# A nanobody against a cyclic nucleotide-binding domain

The target, a cyclic nucleotide-binding domain-containing protein from Chloroflexota: MIDSIFPLRESELFSGLSSGDLSSIANMCVDSRVGEGAMLFAQGHNAAWLYIVTDGLIALQTSMRAPHAGQPRSTTVALCGRGEIVGWSAMMEPFRYVLSASAWHDCRLIAIDASLLRRSLDSNPLIGFVVMQSLFQVMSRRAHQVTEALVKERQATAARMRTNTDW

The starting nanobody (VHH): EVQLQASGGGLVQPGGSLRLSCAASGITIRGLYMSWYRQAPGKQREVVATITNNDSKYYQDSVEGRFTISRDMAKNTVYLQMNSLKPEDTAVYFCNAVSQSYGFDEYWGQGTQVTVSS

Co-folded model of the target and the binder:
């Protein structure tokens, strides 16, 4: 349980909900911390938690395949601060994180039990619709960020290959 | 070409003050995340302070209350006011900028040495 609904009201996911609805969501939340440089969750792992950043910055990262290397490399695609959501994968099958998250600064977060949240939204379709619309906006932004990172990586790779061409 | 020019380091007694400046060229600091990092001998580089695109400010616990990050849009410059300096603050300080307007771009300035010694 968390002490206040204000971080939920401030968040990009729940800002449109009544105080009563926010109090119900608060009952499925716990405070969480992650120290600078530490991983909050790893890409590909089971996604049981959805997070709201309440203080600090989270870096979202993905493994990208390097054209000449056998090992993937990690690329940062976004920084997320106060009020932003990380870990949307916990709300959608197959419930596995599609990005890694690590602390850019020491962070405080609200961790939301995603199975409880999904059940709560299923049992209240009007609130479920509002929250899922907000979640879709988050997912859309993440998709754009990953796409832009891929385009930049392809551009950087093409430039390196041109400078290494022999006759 | 984006460049970040850090300056203002020096030698100072414990309890003293310094102000670091990071002047940006080739990019406006409006809309950027701007950070100061430091690296002491034999240690990994660590973030000290960040000012976000909407003026939220974050500080490492060890400097909170003593350091203040700020920016001047007209001068395209970010500052770190460092008060009540301690020997543990001795490090090379680096300016960092992050843009998220298209993809993710990160820029680094060269370091400026801060030495706190009696």
């Amino acid at each position: 349980m968390i002490d206040s609904i204000f971080p939920l009201r401030e968040s990009e996911l729940f800002s449109g909900l009544s105080s009563g609805d926010l109090s119900s969501i608060a009952n499925m939340c716990v405070d969480s911390r992650v120290g600078e440089g530490a991983m909050l969750f790893a890409q590909g792992h089971n996604a049981a938690w959805l997070y709201i950043v309440t203080d600090g910055l989270i870096a979202l990262q993905t493994s990208m395949r390097a054209p000449h290397a056998g090992q993937p490399r990690s690329t940062t695609v976004a920084l997320c601060g106060r009020g932003e959501i990380v870990g949307w994968s916990a709300m959608m099958e197959p419930f596995r994180y599609v990005l890694s998250a690590s602390a850019w600064h020491d962070c405080r977060l609200i961790a939301i039990d995603a199975s409880l949240l999904r059940r709560s939204l299923d049992s209240n379709p009007l609130i479920g619709f509002v929250v899922m619309q907000s979640l879709f906006q988050v997912m859309s932004r993440r998709a754009h960020q990953v796409t832009e990172a891929l385009v930049k990586e392809r551009q950087a790779t093409a430039a390196r290959m041109r400078t290494n061409t022999d006759w | 070409e984006v460049q970040l020019q850090a300056s203002g380091g020096g030698l100072v007694q414990p309890g003293g003050s310094l102000r670091l400046s990071c002047a940006a060229s080739g990019i406006t600091i409006r809309g950027l995340y701007m950070s100061w990092y430091r690296q002491a001998p034999g240690k990994q580089r660590e973030v000290v302070a960040t000012i976000t695109n909407n003026d939220s400010k974050y500080y490492q616990d060890s400097v909170e209350g003593r350091f203040t990050i700020s920016r001047d849009m007209a001068k395209n410059t970010v500052y770190l006011q460092m008060n009540s300096l301690k020997p543990e603050d001795t490090a090379v300080y680096f300016c960092n900028a992050v843009s998220q307007s298209y993809g993710f771009d990160e820029y680094w300035g060269q370091g400026t040495q801060v030495t706190v010694s009696s």

## The site

The nanobody's CDR3 lay against the target's strand from Thr76 to Leu79 and reached helical residues Glu148 and Lys152. Tyr33 in CDR1 packed against the target's Leu57 and Leu79, while CDR2 covered target residues Asp55 to Leu57 and His105. In the framework, Tyr37 hydrogen-bonded to the target's Trp104, and the Val47 backbone to its Glu36.

All structures and changes in binding here came from computer predictions of the interface, not from experiments. Residues are numbered sequentially along each chain, without an antibody numbering scheme. Edited residues always belong to the nanobody, and the residues they touch to the target.

## CDR3 between strand and helix

Step 1 put isoleucine in place of Val98, which packed against Leu79, and glutamine in place of Glu106, which grazed Trp104. The design ranked far lower than the start, which remained the running best. No reliable bound arrangement emerged, so there were no new contacts to read. Isoleucine's extra carbon may have crowded a snug position.

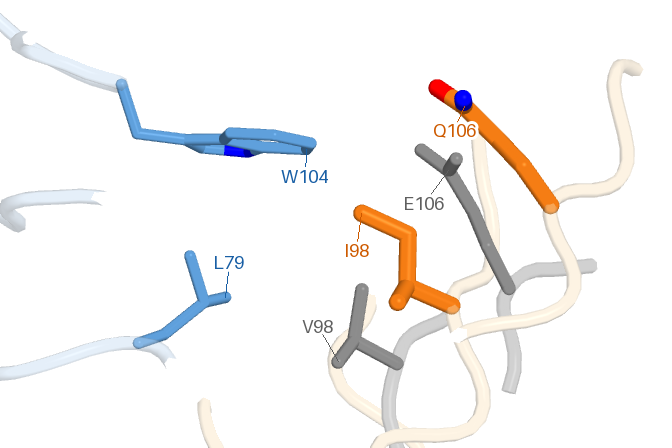
Isoleucine at 98 and glutamine at 106 near the target's Leu79 and Trp104, with old side chains gray, new ones orange and target residues blue. Only one of the repeated predictions is pictured each time, with dashes for its possible hydrogen bonds; a bond that most other predictions lack is treated as absent in the text.

Step 2 paired isoleucine in place of Val98 with threonine in place of Asp105, which formed a salt bridge with Lys152. Computed binding went down. The placement was again uncertain, and the effects of added bulk and lost charge could not be separated.

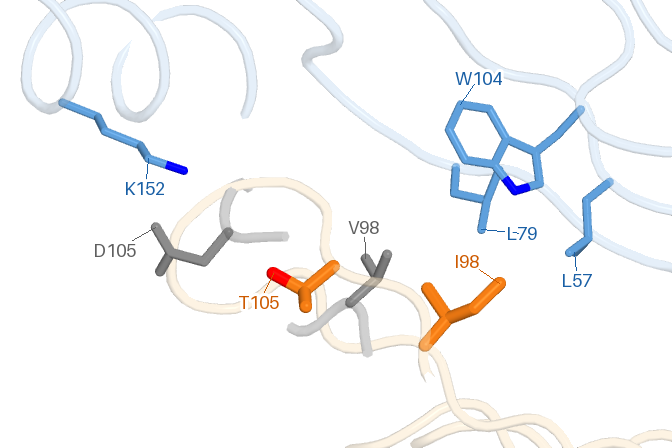
Isoleucine at 98 and threonine at 105, with the target's Leu57, Leu79, Trp104 and Lys152.

Step 3 combined isoleucine in place of Val98 with glycine in place of Tyr102, which lay against Glu148 and Lys152 and hydrogen-bonded to the latter through its backbone. This variant underperformed in silico and had no dependable pose. Isoleucine was common to all three losses, making it a suspect, although it was never tested alone.

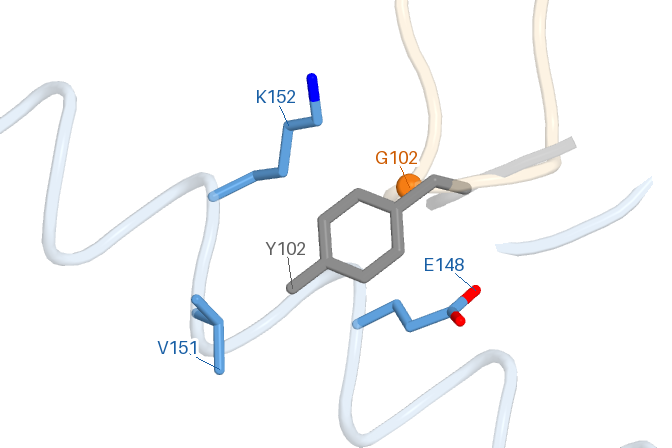
Glycine at 102 beside the target's Glu148, Val151 and Lys152.

In step 4, arginine went in place of Gly103, whose backbone hydrogen-bonded to Glu148, and glutamine in place of Phe104, which rested along Thr76 to Leu79. The result was expected to be a much weaker binder, and its position was unresolved. Plausibly, a polar amide was a poor substitute for a ring covering a largely nonpolar strand, or the loop had no room for arginine.

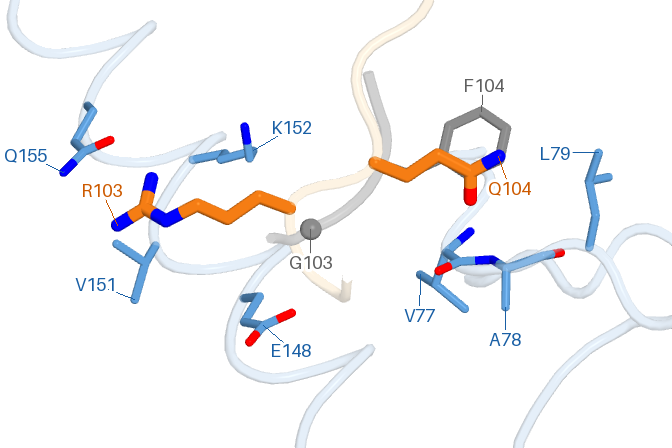
Arginine at 103 and glutamine at 104, overlaid on the earlier pose, near the target's Val77 to Leu79, Glu148 and Lys152.

## CDR2 and the CDR3 tip

Step 5 placed arginine in place of Thr50 and threonine in place of Tyr58. Both original residues packed against Leu57 and His105; Thr50 also hydrogen-bonded to His105, and Tyr58 extended over Asp55 and Gly56. Computed binding fell sharply. No trustworthy complex was predicted, but a long, charged side chain would probably fit badly where a compact threonine had been, and the neighbouring ring was gone too.

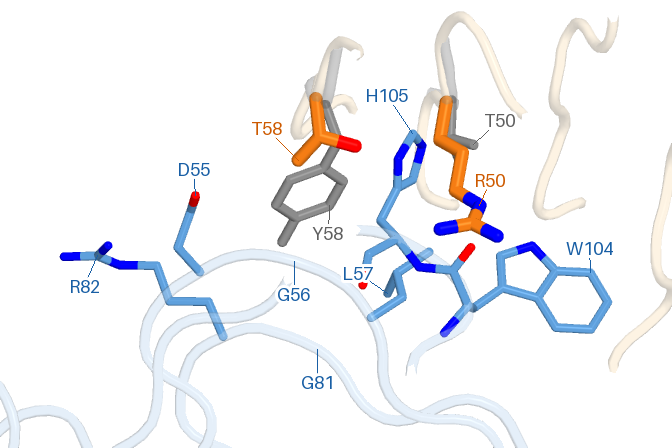
Arginine at 50 and threonine at 58, overlaid on the earlier pose, with the target's Asp55 to Leu57 and His105.

Step 6 tried tyrosine in place of Gly103, the backbone partner of Glu148, and aspartate in place of Glu106, at the edge of Trp104. It ranked far lower, with no settled pose. Glycine can adopt backbone angles that other residues find costly, so tyrosine may have distorted the loop.

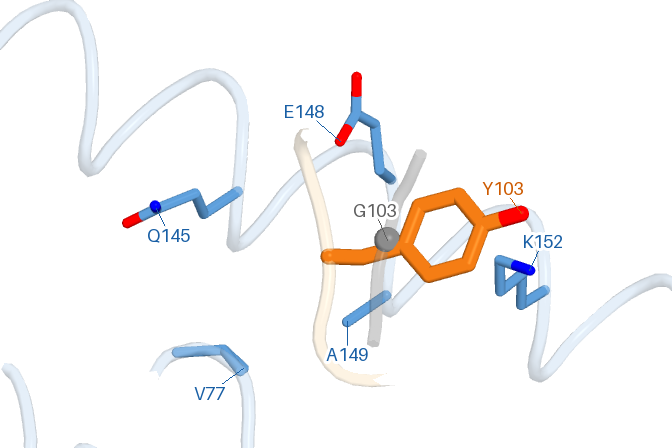
Tyrosine at 103, overlaid on the earlier pose, near the target's Val77, Glu148, Ala149 and Lys152.

Step 7 used histidine in place of Tyr58, over Leu57 and His105, and arginine in place of Gly103, next to Glu148. The pair underperformed badly in silico. The model could not place it with confidence, so any attraction between arginine and Glu148 apparently failed to offset the disruption.

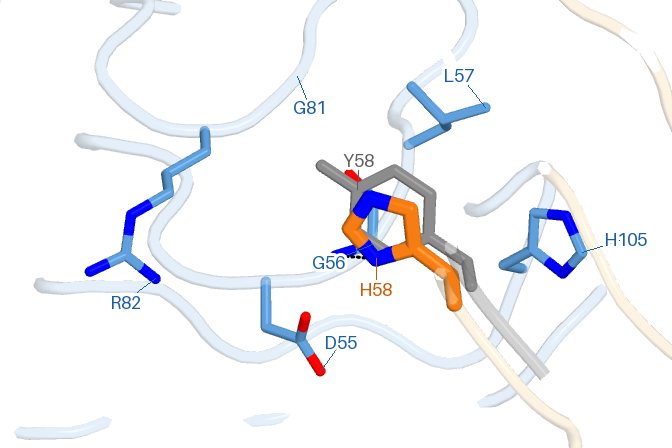
Histidine at 58 with the target's Asp55 to Leu57, Arg82 and His105.

Step 8 introduced tryptophan in place of Ser56, which had no lasting contact, and asparagine in place of Asp105, the salt-bridge partner of Lys152. Computed binding dropped steeply, and the bound geometry was unclear. A bulky ring at the rim may have clashed, though the edit at 105 could also have contributed.

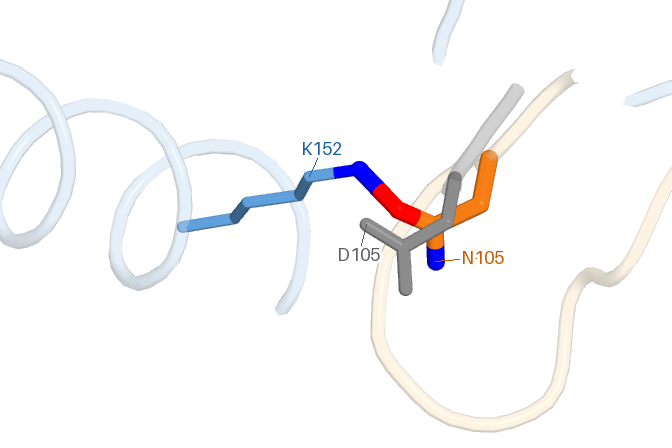
Asparagine at 105 beside the target's Lys152.

Step 9 set tyrosine in place of Gly103, by Glu148, and proline in place of Phe104, on the strand leading to Leu79. A far weaker binder was predicted, without a credible pose. Proline restricts the backbone and lacks an amide hydrogen, so together the edits probably reshaped the tip while removing the phenyl ring from the strand.

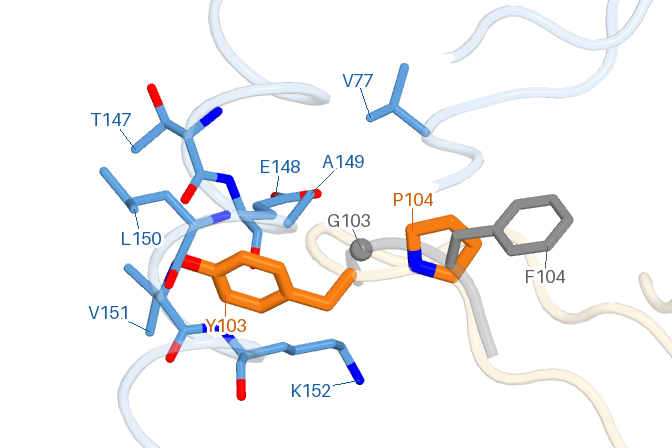
Tyrosine at 103 and proline at 104, overlaid on the earlier pose, near the target's Val77 and Thr147 to Lys152.

## Around His105 and Arg82

Step 10 put glycine in place of Ser35, which brushed Trp104, and valine in place of Tyr58, which covered Asp55 to Leu57 and His105. The ranking was about level, and the start stayed the running best. Gly35 made no consistent contact, and Val58 packed against Asp55 and Arg82 in a shifted pose.

The nanobody's Tyr37 switched its hydrogen bond from Trp104 to the target's His105, its Val98 gained Leu57, and its Tyr102 gained Ala149. Its Tyr33 lost Leu79, and its Val47 lost the backbone bond to Glu36. These exchanges seem to have balanced out, so a ring at 58 was not indispensable.

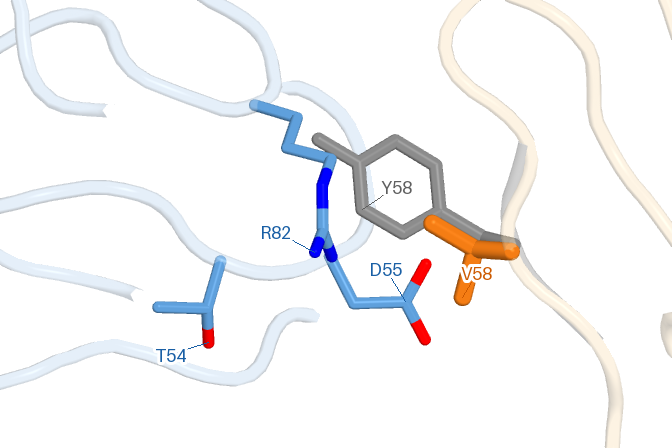
Valine at 58, with the old nanobody overlaid on the new pose, near the target's Thr54, Asp55 and Arg82.

In step 11, phenylalanine stood in place of Tyr59, which only skimmed His105, and leucine in place of Asp105, which paired with Lys152. The design ranked lower and gave no firm placement. Leucine's side chain can neither pair with a lysine's charge nor accept its hydrogen bond, which may have mattered.

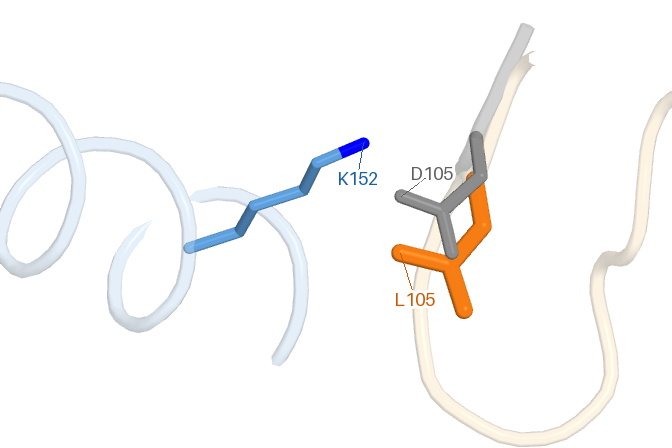
Leucine at 105 beside the target's Lys152.

Step 12 tested serine in place of Tyr59, at the fringe of His105, and glutamate in place of Gly103, bonded to Glu148. Computed binding went down a long way. With the complex poorly defined, repulsion from Glu148 was only a guess, and it would not explain the losses with other residues at 103.

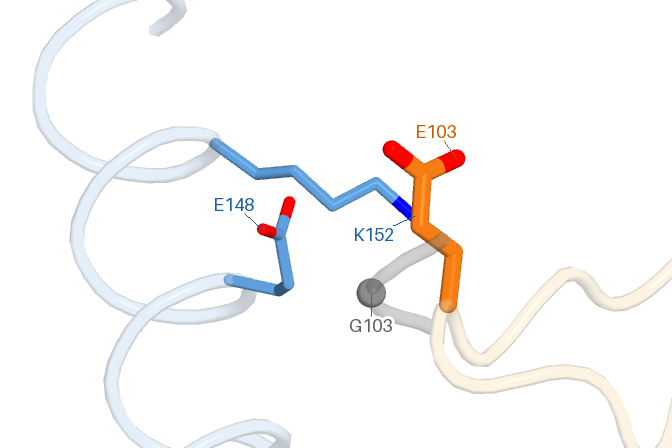
Glutamate at 103 between the target's Glu148 and Lys152.

Step 13 brought arginine in place of Tyr58, on the Leu57 and His105 patch, and leucine in place of Gly103, against Glu148. It underperformed heavily in silico, with no convincing pose. Positive, negative, aromatic and aliphatic replacements for Gly103 had all accompanied large losses. That suggested a need for glycine's small size or flexibility, although each came with a second edit.

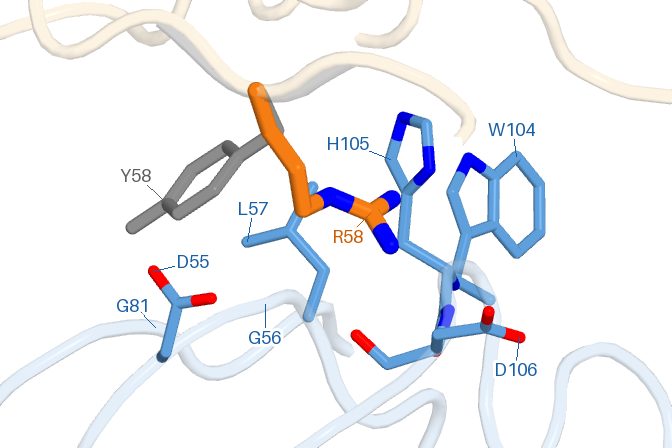
Arginine at 58, overlaid on the earlier pose, with the target's Asp55 to Leu57 and Trp104 to Asp106.

Step 14 put aspartate in place of Ser56, which had no regular partner, and phenylalanine in place of Tyr59, in slight contact with His105. The design ranked higher and became the running best, carrying both edits forward. Asp56 just reached Arg82, while Phe59 still skimmed His105. Attraction between aspartate and arginine was a reasonable explanation, but the contact was marginal and neither edit was isolated.

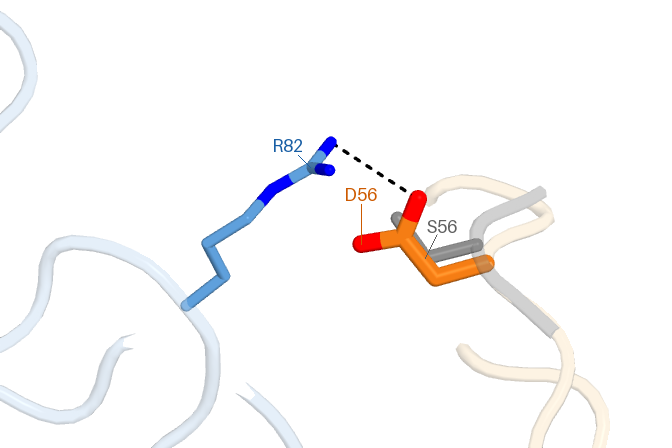
Aspartate at 56 near the target's Arg82.

## Around Trp104 and Lys152

Step 15 tried methionine in place of Ser35 and phenylalanine in place of Glu106, both of which lightly touched Trp104. Computed binding went down relative to the running best, and the edits were dropped. Met35 packed against Trp104, whereas Phe106 only grazed Lys152. The nanobody's Val47 and Gln60 gained packing on Trp104 and Glu36 respectively, but its Gln100 lost packing on Ala78 and Leu79, and its Tyr102 on Glu148. The added bulk may have unsettled CDR3.

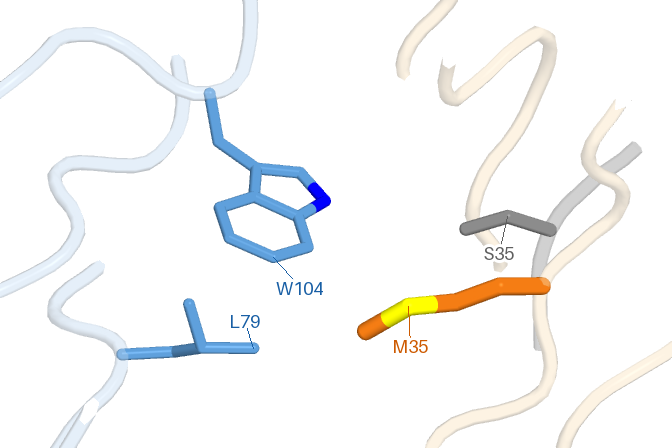
Methionine at 35 with the target's Leu79 and Trp104.

Step 16 used aspartate in place of Asn53, which made no stable contact, and glycine in place of Tyr102, which lay against Glu148 and Lys152. It outperformed the running best in silico and replaced it, with both edits kept. Asp53 still had no partner, and Gly102 hardly met the helix. The nanobody's Tyr58 lost packing on Asp55, its Gln100 lost packing on Ala78 and Leu79, and its Glu46 approached the target's like-charged Glu36. The contacts did not explain the gain.

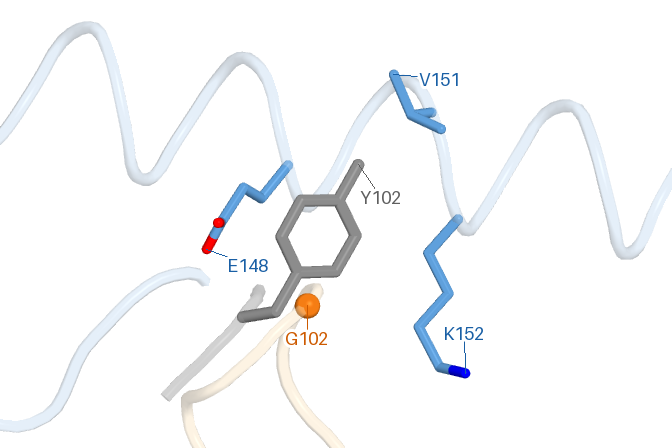
Glycine at 102 near the target's Glu148, Val151 and Lys152.

Step 17 placed threonine in place of Asp105, which packed and formed a salt bridge with Lys152, and glutamine in place of Glu106, which grazed Trp104. The design was expected to be a stronger binder and became the running best. Thr105 hydrogen-bonded to Lys152, and Gln106 packed against Trp104. The backbones of the nanobody's Lys57 and Phe104 gained hydrogen bonds to Arg82 and Lys152 respectively, although its Glu64 neared the like-charged Asp55.

A neutral amide may sit more easily than a carboxylate against tryptophan, and the new bonds may have compensated for the salt bridge. These edits and Gly102 had each appeared in a losing design alongside Ile98. That added to the suspicion of isoleucine, though the rest of the sequence had also changed.

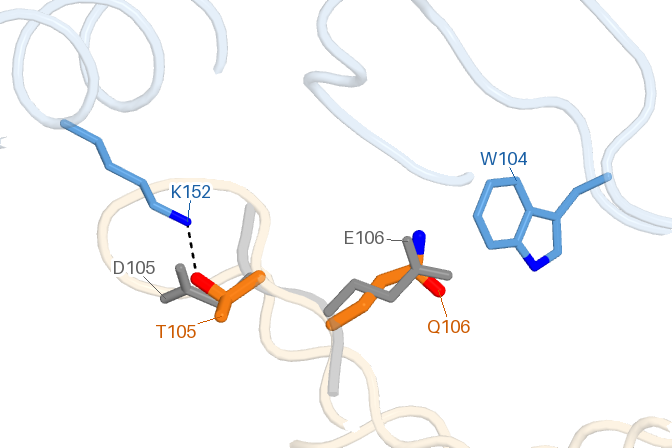
Threonine at 105 and glutamine at 106 with the target's Trp104 and Lys152.

## What the target wants

The best design overall came from step 17 and ranked far higher than the start, with a confidently predicted interface. It carried Asp53, Asp56, Phe59, Gly102, Thr105 and Gln106.

Its sequence: EVQLQASGGGLVQPGGSLRLSCAASGITIRGLYMSWYRQAPGKQREVVATITDNDDKYFQDSVEGRFTISRDMAKNTVYLQMNSLKPEDTAVYFCNAVSQSGGFTQYWGQGTQVTVSS

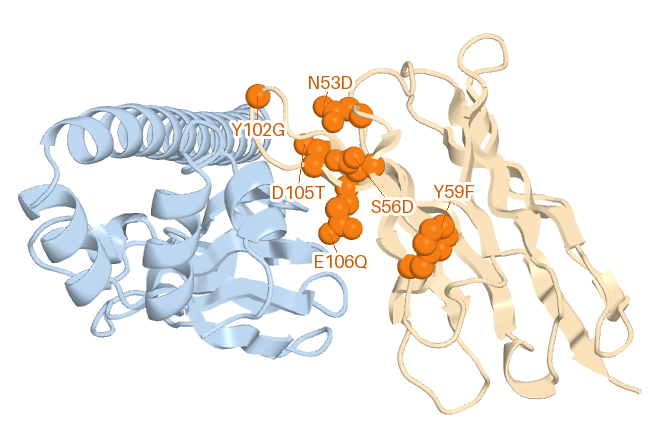
The final complex, with the target pale blue, the nanobody pale orange and side chains that differ from the start as orange spheres.

The predictions favored aromatic and compact side chains over the target's Leu57, Leu79 and His105. The nanobody supplied these through Tyr33, Thr50, Tyr58 and Phe104, with valine tolerated at 58 in a shifted pose. Its Tyr37, Val47 and Gln100, all unedited, held hydrogen bonds to the target's Trp104, Glu36 and Leu79 backbone.

At the helix, they favored a small, flexible CDR3 tip, with glycines at 102 and 103; in the final complex it was the Gly102 backbone that bonded to the target's Glu148. Neutral polar residues at 105 and 106 suited the target's Lys152 and Trp104 when introduced together as threonine and glutamine. Aspartate at 56, near the target's Arg82, was also part of a favored pair.

Because every edit came with another, the cautions remain inferences. The predictions argued against replacing Gly103 or Phe104, and against isoleucine at 98, arginine at 50 or 58, tryptophan at 56, leucine or asparagine at 105, and added bulk at 35 and 106 together.